# Reading a nanobody interface on a STAS/SEC14 domain protein

The target is a STAS/SEC14 domain-containing protein from an unclassified Winogradskyella, and the sequence may cover just one domain of it. The site combines a stretch of strand near the N-terminus with a helical region and adjoining loops. The binder is a 116-residue nanobody, numbered sequentially rather than by an antibody scheme.

Target sequence: MTDSLHLYFCDITIFKNYFIVVMKEGTDITVGHSDVLFDISKTYFGGKQFVYISNRINSYSVNPNVYKKINEIENLAGFAVVSYGFKTSGNVKIEQLYFDKPIEVFDNINDAKEWAKSVVKNLT

Starting nanobody: QVQLVESGGGLVRTGGSLRLSCAASGSISRHSAFKWYRQAPGLQREWIATIISKDVPSYASSVEGRFTGSRENEETVYLYLNNLEPEDTAVYYCEVRDYRDDERYWGQGTQVTVSS

Backbone model:
């Protein structure tokens, strides 16, 4: 199922096996926000494997406990970060501390989409 | 299979308010997305709101700040229409969707008419 959501803290585009999240500029992301993303994953994927693509167009902060909560999503197959230039690359090291699932960094959204499809395909 | 009934439409003056209801029956879960659309005469159907839970409302820019969606329970959602303008005149439709994609169900619609 495909869709688009415009939330107060982010915009989400949903595809068959992945969703792309763009956090709004200057947002402080907390575990309450990750609970919302969990509900969305249940609506659009149910128990099917999916990839979370973080498209880091904007600057925002994330409480590290958010990554722990996202990692607890049983059917999360991978986490992709799309980084533009050097200003977001440091956050990936923090994410890696909390994930026991595949995590990868890209410089464009199309490569992240292809990786997401590959990750889900390899699990089936 | 899902059946949907929209209600709560009517005639209201500019600046007025209405509450629309969508009641669903059949194969519904707390994670099913309820979507609101409207169609003015001669125009294409326009998405206006998506409601998954009380904490997951999404709105089109044309209605943001004036319309509020809420979910009463697994089977019922409301759409509160505030500060209505004549341009909001349309038939309002409800749809229910989830990850199964082949379960797209529409209601019959409810007419909203905003007079000057």
């Amino acid at each position: 199922m495909t869709d688009s959501l415009h939330l107060y803290f982010c915009d989400i585009t949903i595809f068959k096996n992945y969703f792309i999240v763009v956090m709004k500029e200057g947002t402080d992301i907390t575990v309450g926000h990750s609970d919302v993303l969990f509900d969305i994953s249940k609506t659009y994927f149910g128990g099917k494997q999916f990839v979370y693509i973080s498209n880091r167009i904007n600057s925002y902060s994330v409480n590290p406990n958010v990554y722990k909560k996202i990692n607890e999503i049983e059917n999360l197959a991978g986490f992709a970060v799309v980084s533009y230039g050097f200003k977001t690359s440091g956050n990936v090291k923090i994410e890696q501390l909390y994930f026991d699932k595949p995590i990868e960094v890209f410089d464009n959204i199309n490569d992240a989409k292809e990786w997401a499809k590959s990750v889900v395909k390899n699990l089936t | 299979q899902v059946q949907l009934v929209e209600s709560g439409g009517g005639l209201v003056r500019t600046g007025g308010s209405l509450r629309l209801s969508c009641a669903a029956s059949g194969s519904i879960s707390r994670h099913s997305a309820f979507k609101w659309y409207r169609q003015a005469p001669g125009l294409q159907r326009e998405w206006i709101a998506t409601i998954i839970s009380k904490d997951v409302p999404s709105y089109a820019s044309s209605v943001e700040g004036r319309f509020t969606g809420s979910r009463e329970n697994e089977e019922t959602v409301y759409l509160y229409l505030n500060n209505l303008e004549p341009e909001d005149t349309a038939v309002y439709y409800c749809e229910v969707r989830d990850y199964r994609d082949d379960e797209r169900y529409w209601g019959q619609g409810t007419q909203v008419t905003v007079s000057s």

All structures and outcomes here are computed, so no verdict reflects a measured affinity. Each mutant is compared with the baseline, the best design so far. Substitutions always refer to the nanobody.

## D101L

D101, in CDR3, has no steady contact with the target. What happens when it becomes leucine?

The mutant is far less likely to bind, by the model, and cannot be placed confidently on the target. The contacts do not explain this, and D101 stays.

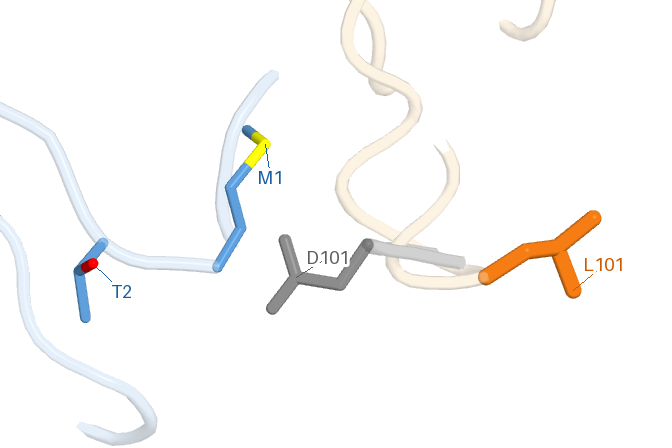
D101L laid onto the earlier pose near target M1 and T2, with the old side chain gray, the new one orange and target residues blue. Only one of the repeated predictions is pictured each time, with dashes for its possible hydrogen bonds; only those that persist from model to model count as bonds in the text.

## H31M + A33V

In CDR1, H31 rests against target K42 and makes a backbone hydrogen bond to T43, which A33 only grazes. How do two hydrophobic replacements fare?

The pair is predicted to diminish binding sharply, and no reliable pose emerges. Neither substitution can be singled out, and both are dropped.

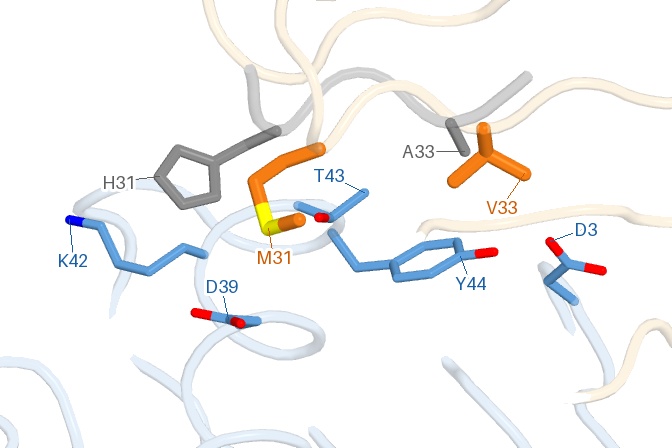
H31M + A33V, with target D3, D39, K42, T43 and Y44.

## H31R

What if H31, with its contacts to target K42 and T43, becomes arginine instead?

This is predicted to boost binding, and the mutant becomes the baseline. R31 hydrogen-bonds to the backbone of target K42, T43 and Y44 and packs against T43 and G46. Its long reach and several hydrogen-bond donors probably suit the exposed carbonyls at the end of a helix.

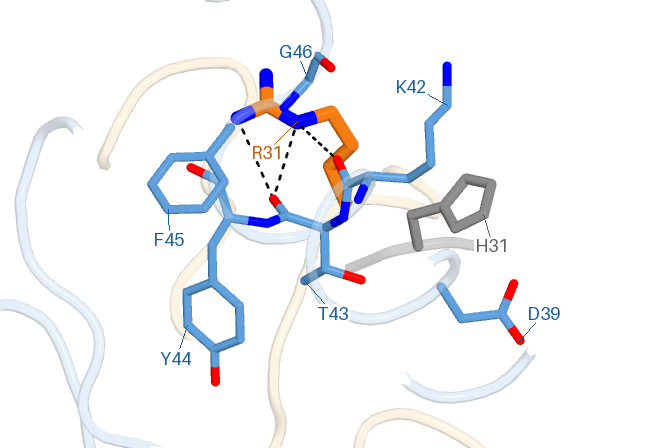
H31R beside target K42, T43, Y44, F45 and G46.

## I52V + P57A

In CDR2, I52 lies against target L5, T43 and Y44, while P57 brushes H6 and L7. What comes of trimming both?

The mutant is more likely to bind, by the model, and both substitutions carry forward. V52 keeps the old contacts and adds target I40, while A57 remains peripheral. Nanobody S53 gains a hydrogen bond to target D39, and nanobody W47 leaves target H6. R31 gives up its bonds to target K42 and T43, meets F45 and nears the positive K48. The loops may seat better, though the credit cannot be divided.

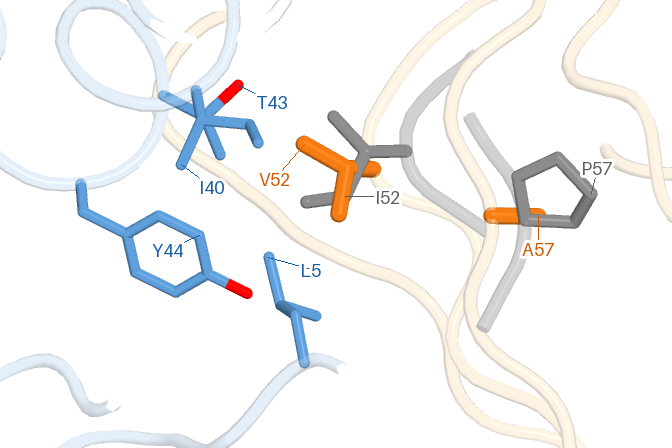
I52V + P57A, with target L5, I40, T43 and Y44.

## S32T + S58D

S32 skims target T43. S58, in CDR2, packs against target L5 and H6 and hydrogen-bonds to the H6 backbone. Does an extra methyl at one and a charge at the other matter?

Predicted binding is about the same, so the baseline stands. Both new residues reproduce the old contacts, which may be why, although nanobody Y99 gains a hydrogen bond to target D3.

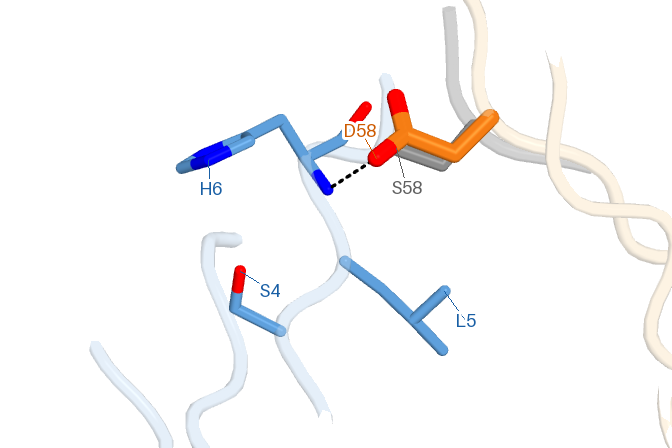
S58D beside target S4, L5 and H6.

## R100E

R100, in CDR3, has no consistent partner on the target. What does reversing its charge do?

By the model, binding is essentially unchanged, and R100 stays. E100 finds no partner either, so this charge probably matters little. R31 regains a hydrogen bond to the target T43 backbone without evident benefit.

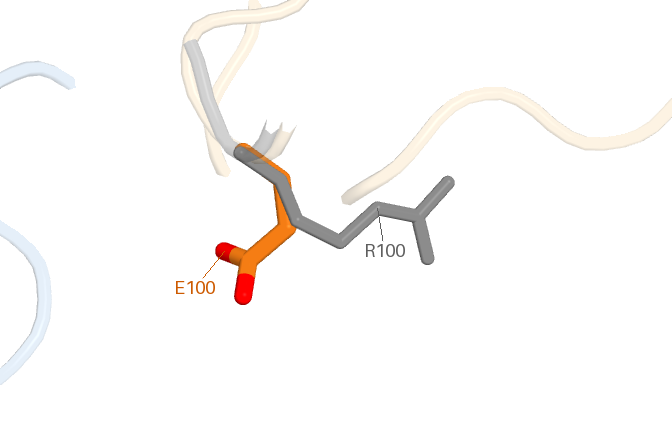
R100E, with no target residue close enough to draw.

## S58D + R97K

S58 sits on target L5 and H6, and R97 in CDR3 lightly touches target T2. How do aspartate and lysine compare?

The mutant is about as likely to bind as the baseline, by the model, and is set aside. D58 again preserves the serine's contacts, while K97 loses a touch that was probably worth little. Nanobody D55 now lies near target D39, pairing two negative charges.

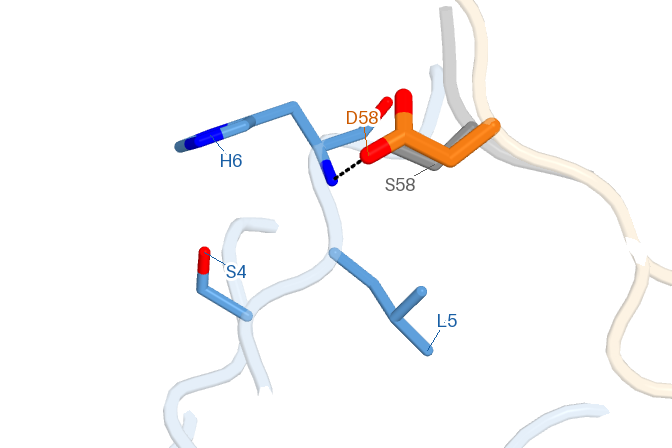
S58D next to target S4, L5 and H6.

## R31D + K35R

R31 packs against target T43, F45 and G46, bonds to the Y44 backbone and sits near K48. Nanobody K35 forms a salt bridge with target D3. What follows from reversing the first charge and enlarging the second side chain?

The model predicts a steep drop in binding and offers no trustworthy pose, so both are discarded. Aspartate might complement target K48, but it is short and its side chain cannot donate hydrogen bonds to carbonyls. That is a plausible cause, though K35R could also contribute.

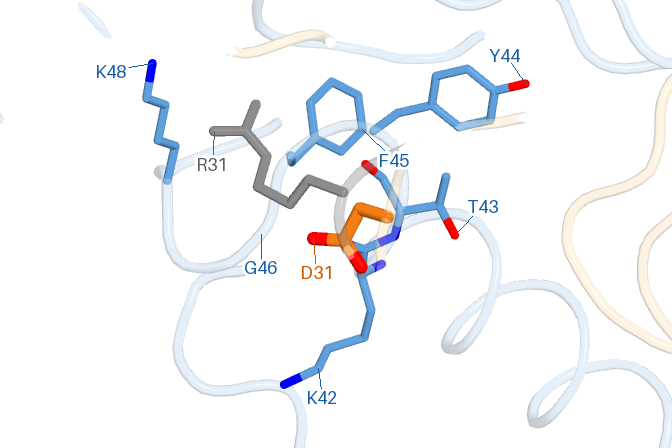
R31D laid onto the earlier pose, with target K42 through G46 and K48.

## S32P

S32 has only a glancing contact with target T43. What does proline do here?

It is predicted to diminish binding and is not kept. P32 still grazes T43, but its neighbor R31 leaves target Y44, F45 and G46 for a salt bridge with D39 and a place against the like-charged K42. Proline's constrained backbone probably redirects CDR1 in a way threonine did not.

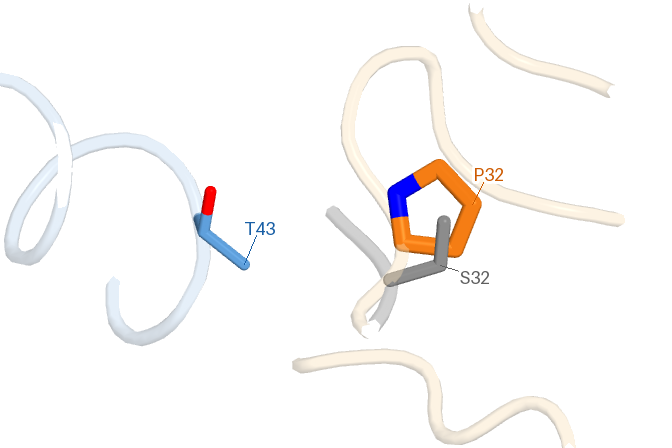
S32P beside target T43.

## S58Y

S58 contacts target L5 and H6, including the H6 backbone. How does an aromatic ring fare in its place?

Predicted binding falls a long way, with no confident placement, and S58 stays. Since serine and aspartate both fit, tyrosine is probably too bulky so close to the target strand.

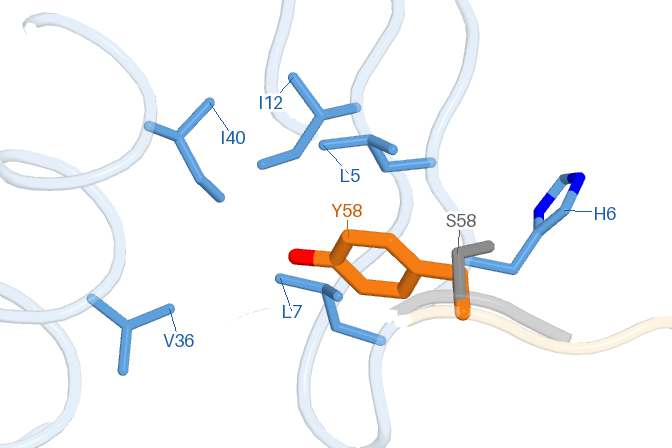
S58Y laid onto the earlier pose, with target L5, H6, L7, I12, V36 and I40.

## R31S + S53N

R31 spans target T43 through G46, and S53 in CDR2 hydrogen-bonds to target D39. What happens when the first shrinks and the second grows?

The mutant is less likely to bind, by the model, so the baseline holds. S31 makes only a hydrogen bond to the target K42 backbone, and N53 scarcely reaches D39. Either the lost packing or the lost hydrogen bonds could be responsible.

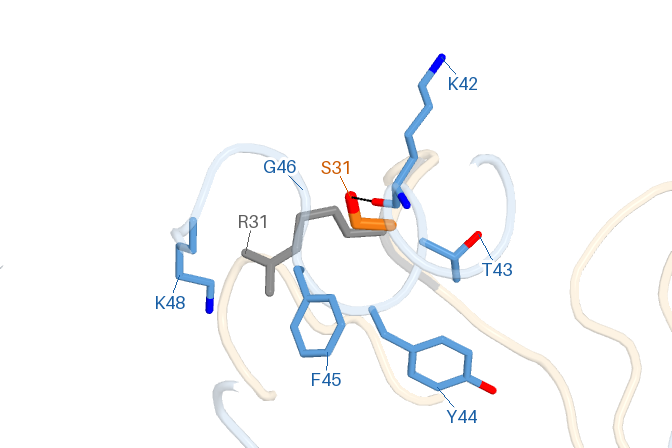
R31S, with target K42 through G46 and K48.

## R31K + A33G + S58E

R31 covers the end of the target helix, A33 brushes target T43 and Y44, and S58 holds target L5 and H6. What do lysine, glycine and glutamate make of these places?

Together they are predicted to diminish binding severely, leaving no dependable pose, and none is kept. Lysine has fewer hydrogen-bonding options than arginine, glycine may loosen CDR1, and glutamate may be too long for position 58. This mutant cannot separate those explanations.

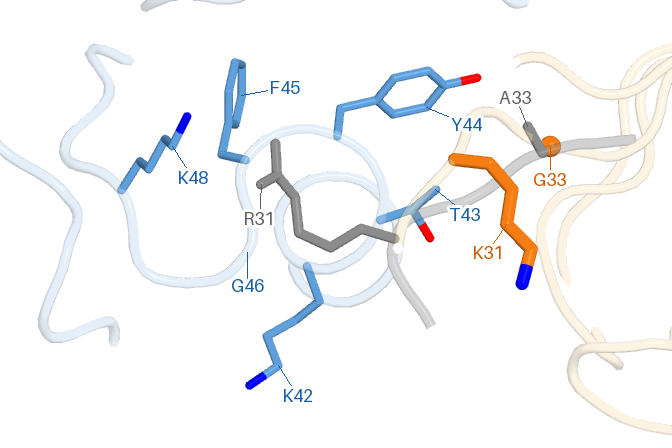
R31K + A33G laid onto the earlier pose, with target K42 through G46 and K48.

## R30S + R31M + V52I

In the baseline, R30 forms a salt bridge with target D39 and a hydrogen bond to T43. R31 lies along target T43 through G46, and V52 contacts target L5, I40, T43 and Y44. What is the effect of removing both charges and restoring isoleucine?

Predicted binding holds roughly steady, and the baseline stays. S30 hardly touches target T43, and I52 misses I40. Nanobody S53 loses its bond to target D39, while Y99 gains one to D3. M31 still packs against target T43, F45 and G46, suggesting that reach matters more than charge here. Methionine at 31 is thus tolerable in this setting, unlike in H31M + A33V.

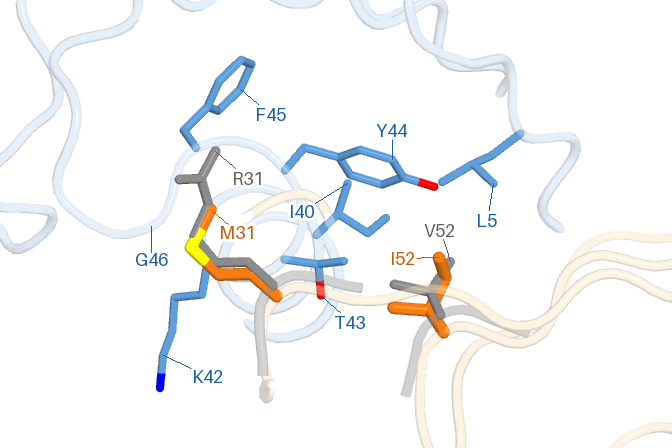
R31M + V52I, with target L5, I40 and K42 through G46.

## A33V + D55R + S58D

A33 barely meets target T43 and Y44, D55 in CDR2 has no steady contact, and S58 rests on target L5 and H6. How does this combination fare?

It is predicted to boost binding, and all three substitutions join the baseline. V33 packs against target Y44. R55 lies against target D39 and forms salt bridges with both D35 and D39. D58 keeps the serine's contacts, and nanobody Y99 swaps packing on target T2 for a hydrogen bond to its backbone.

Earlier mutants containing S58D were neutral, so the gain probably comes from the added hydrophobic contact, the complementary charge or both. Neither is tested alone.

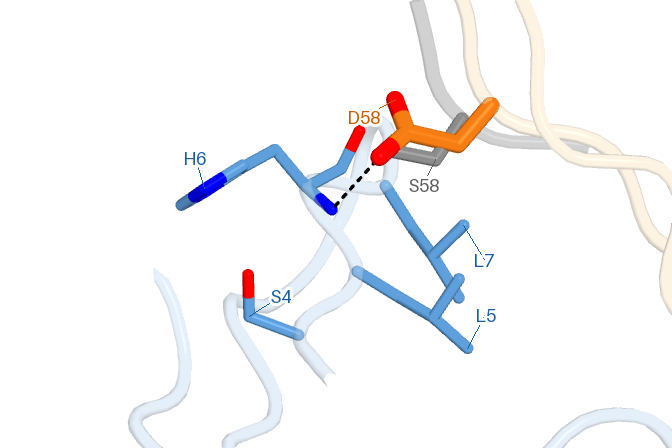
S58D alongside target S4, L5, H6 and L7.

## V33A + V52I

V33 contacts target Y44, and V52 now contacts target L5, T43 and Y44. What happens when both revert to their starting residues?

By the model, this mutant is less likely to bind, so both valines stay. A33 has no steady contact, whereas I52 keeps the valine's partners. Nanobody T50 loses target L5, and Y99 returns from hydrogen bonding to packing on target T2. Lost contact with Y44 is a plausible cause, though the larger isoleucine may share the blame.

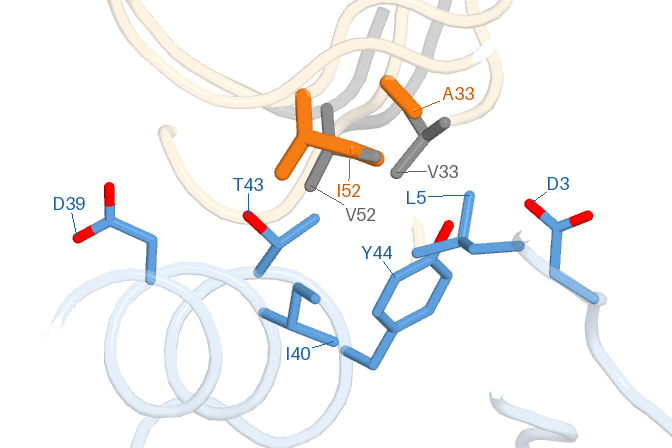
V52I + V33A, with target D3, L5, D39, I40, T43 and Y44.

## A57M

A57 only just touches target L7. What does a longer hydrophobic side chain do there?

It leaves predicted binding about where it was and is not adopted. M57 also just grazes L7, so its length seems to go unused. R31 gains a hydrogen bond to the target T43 backbone, and Y99 again trades its T2 bond for packing.

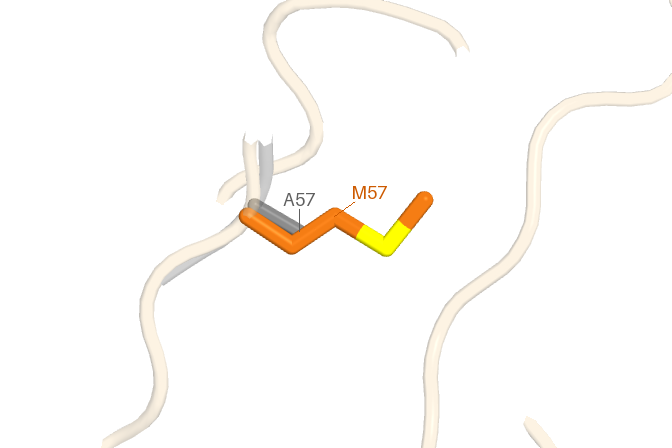
A57M, with no target residue near enough to draw.

## The resulting design

The best design carries H31R + A33V + I52V + D55R + P57A + S58D. It has a confidently modelled interface and is far more likely to bind than the starting nanobody, by the model.

Final nanobody: QVQLVESGGGLVRTGGSLRLSCAASGSISRRSVFKWYRQAPGLQREWIATIVSKRVADYASSVEGRFTGSRENEETVYLYLNNLEPEDTAVYYCEVRDYRDDERYWGQGTQVTVSS

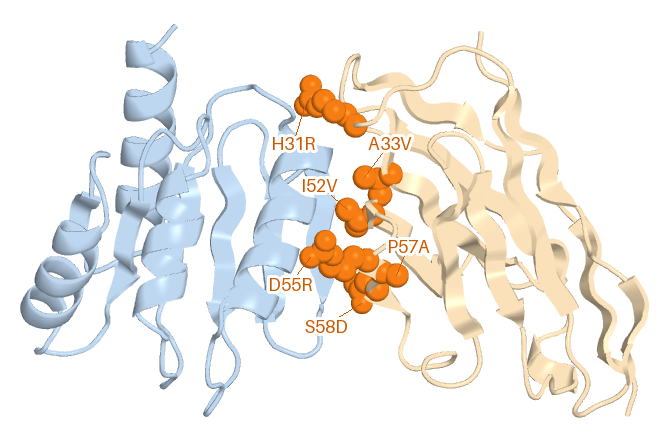
The whole final complex, with the target pale blue, the binder pale orange and side chains that differ from the start as orange spheres.

## What this target wants

The predictions favor a compact hydrophobic center. Nanobody V33 and V52 meet target Y44, T50 and V52 meet target L5, and V56 covers target V36 and I40. At position 31 they favor a long side chain over target T43, F45 and G46, with the best support for arginine, which also bonds to the Y44 backbone.

Around that center, the favored design sets positive residues against target acids: R55 against D35 and D39, and K35 against D3. Position 58 suits a small polar residue, serine or aspartate, bonded to the target H6 backbone. In CDR3, R97 and Y99 bond to the target T2 backbone, and Y99 also packs against Y44. Positions 57 and 100 appear more forgiving.

The predictions argue against tyrosine at 58, proline at 32 and leucine at 101, even though D101 has no steady contact. Short residues at 31 and glutamate at 58 also look risky, although they were tested only alongside other substitutions.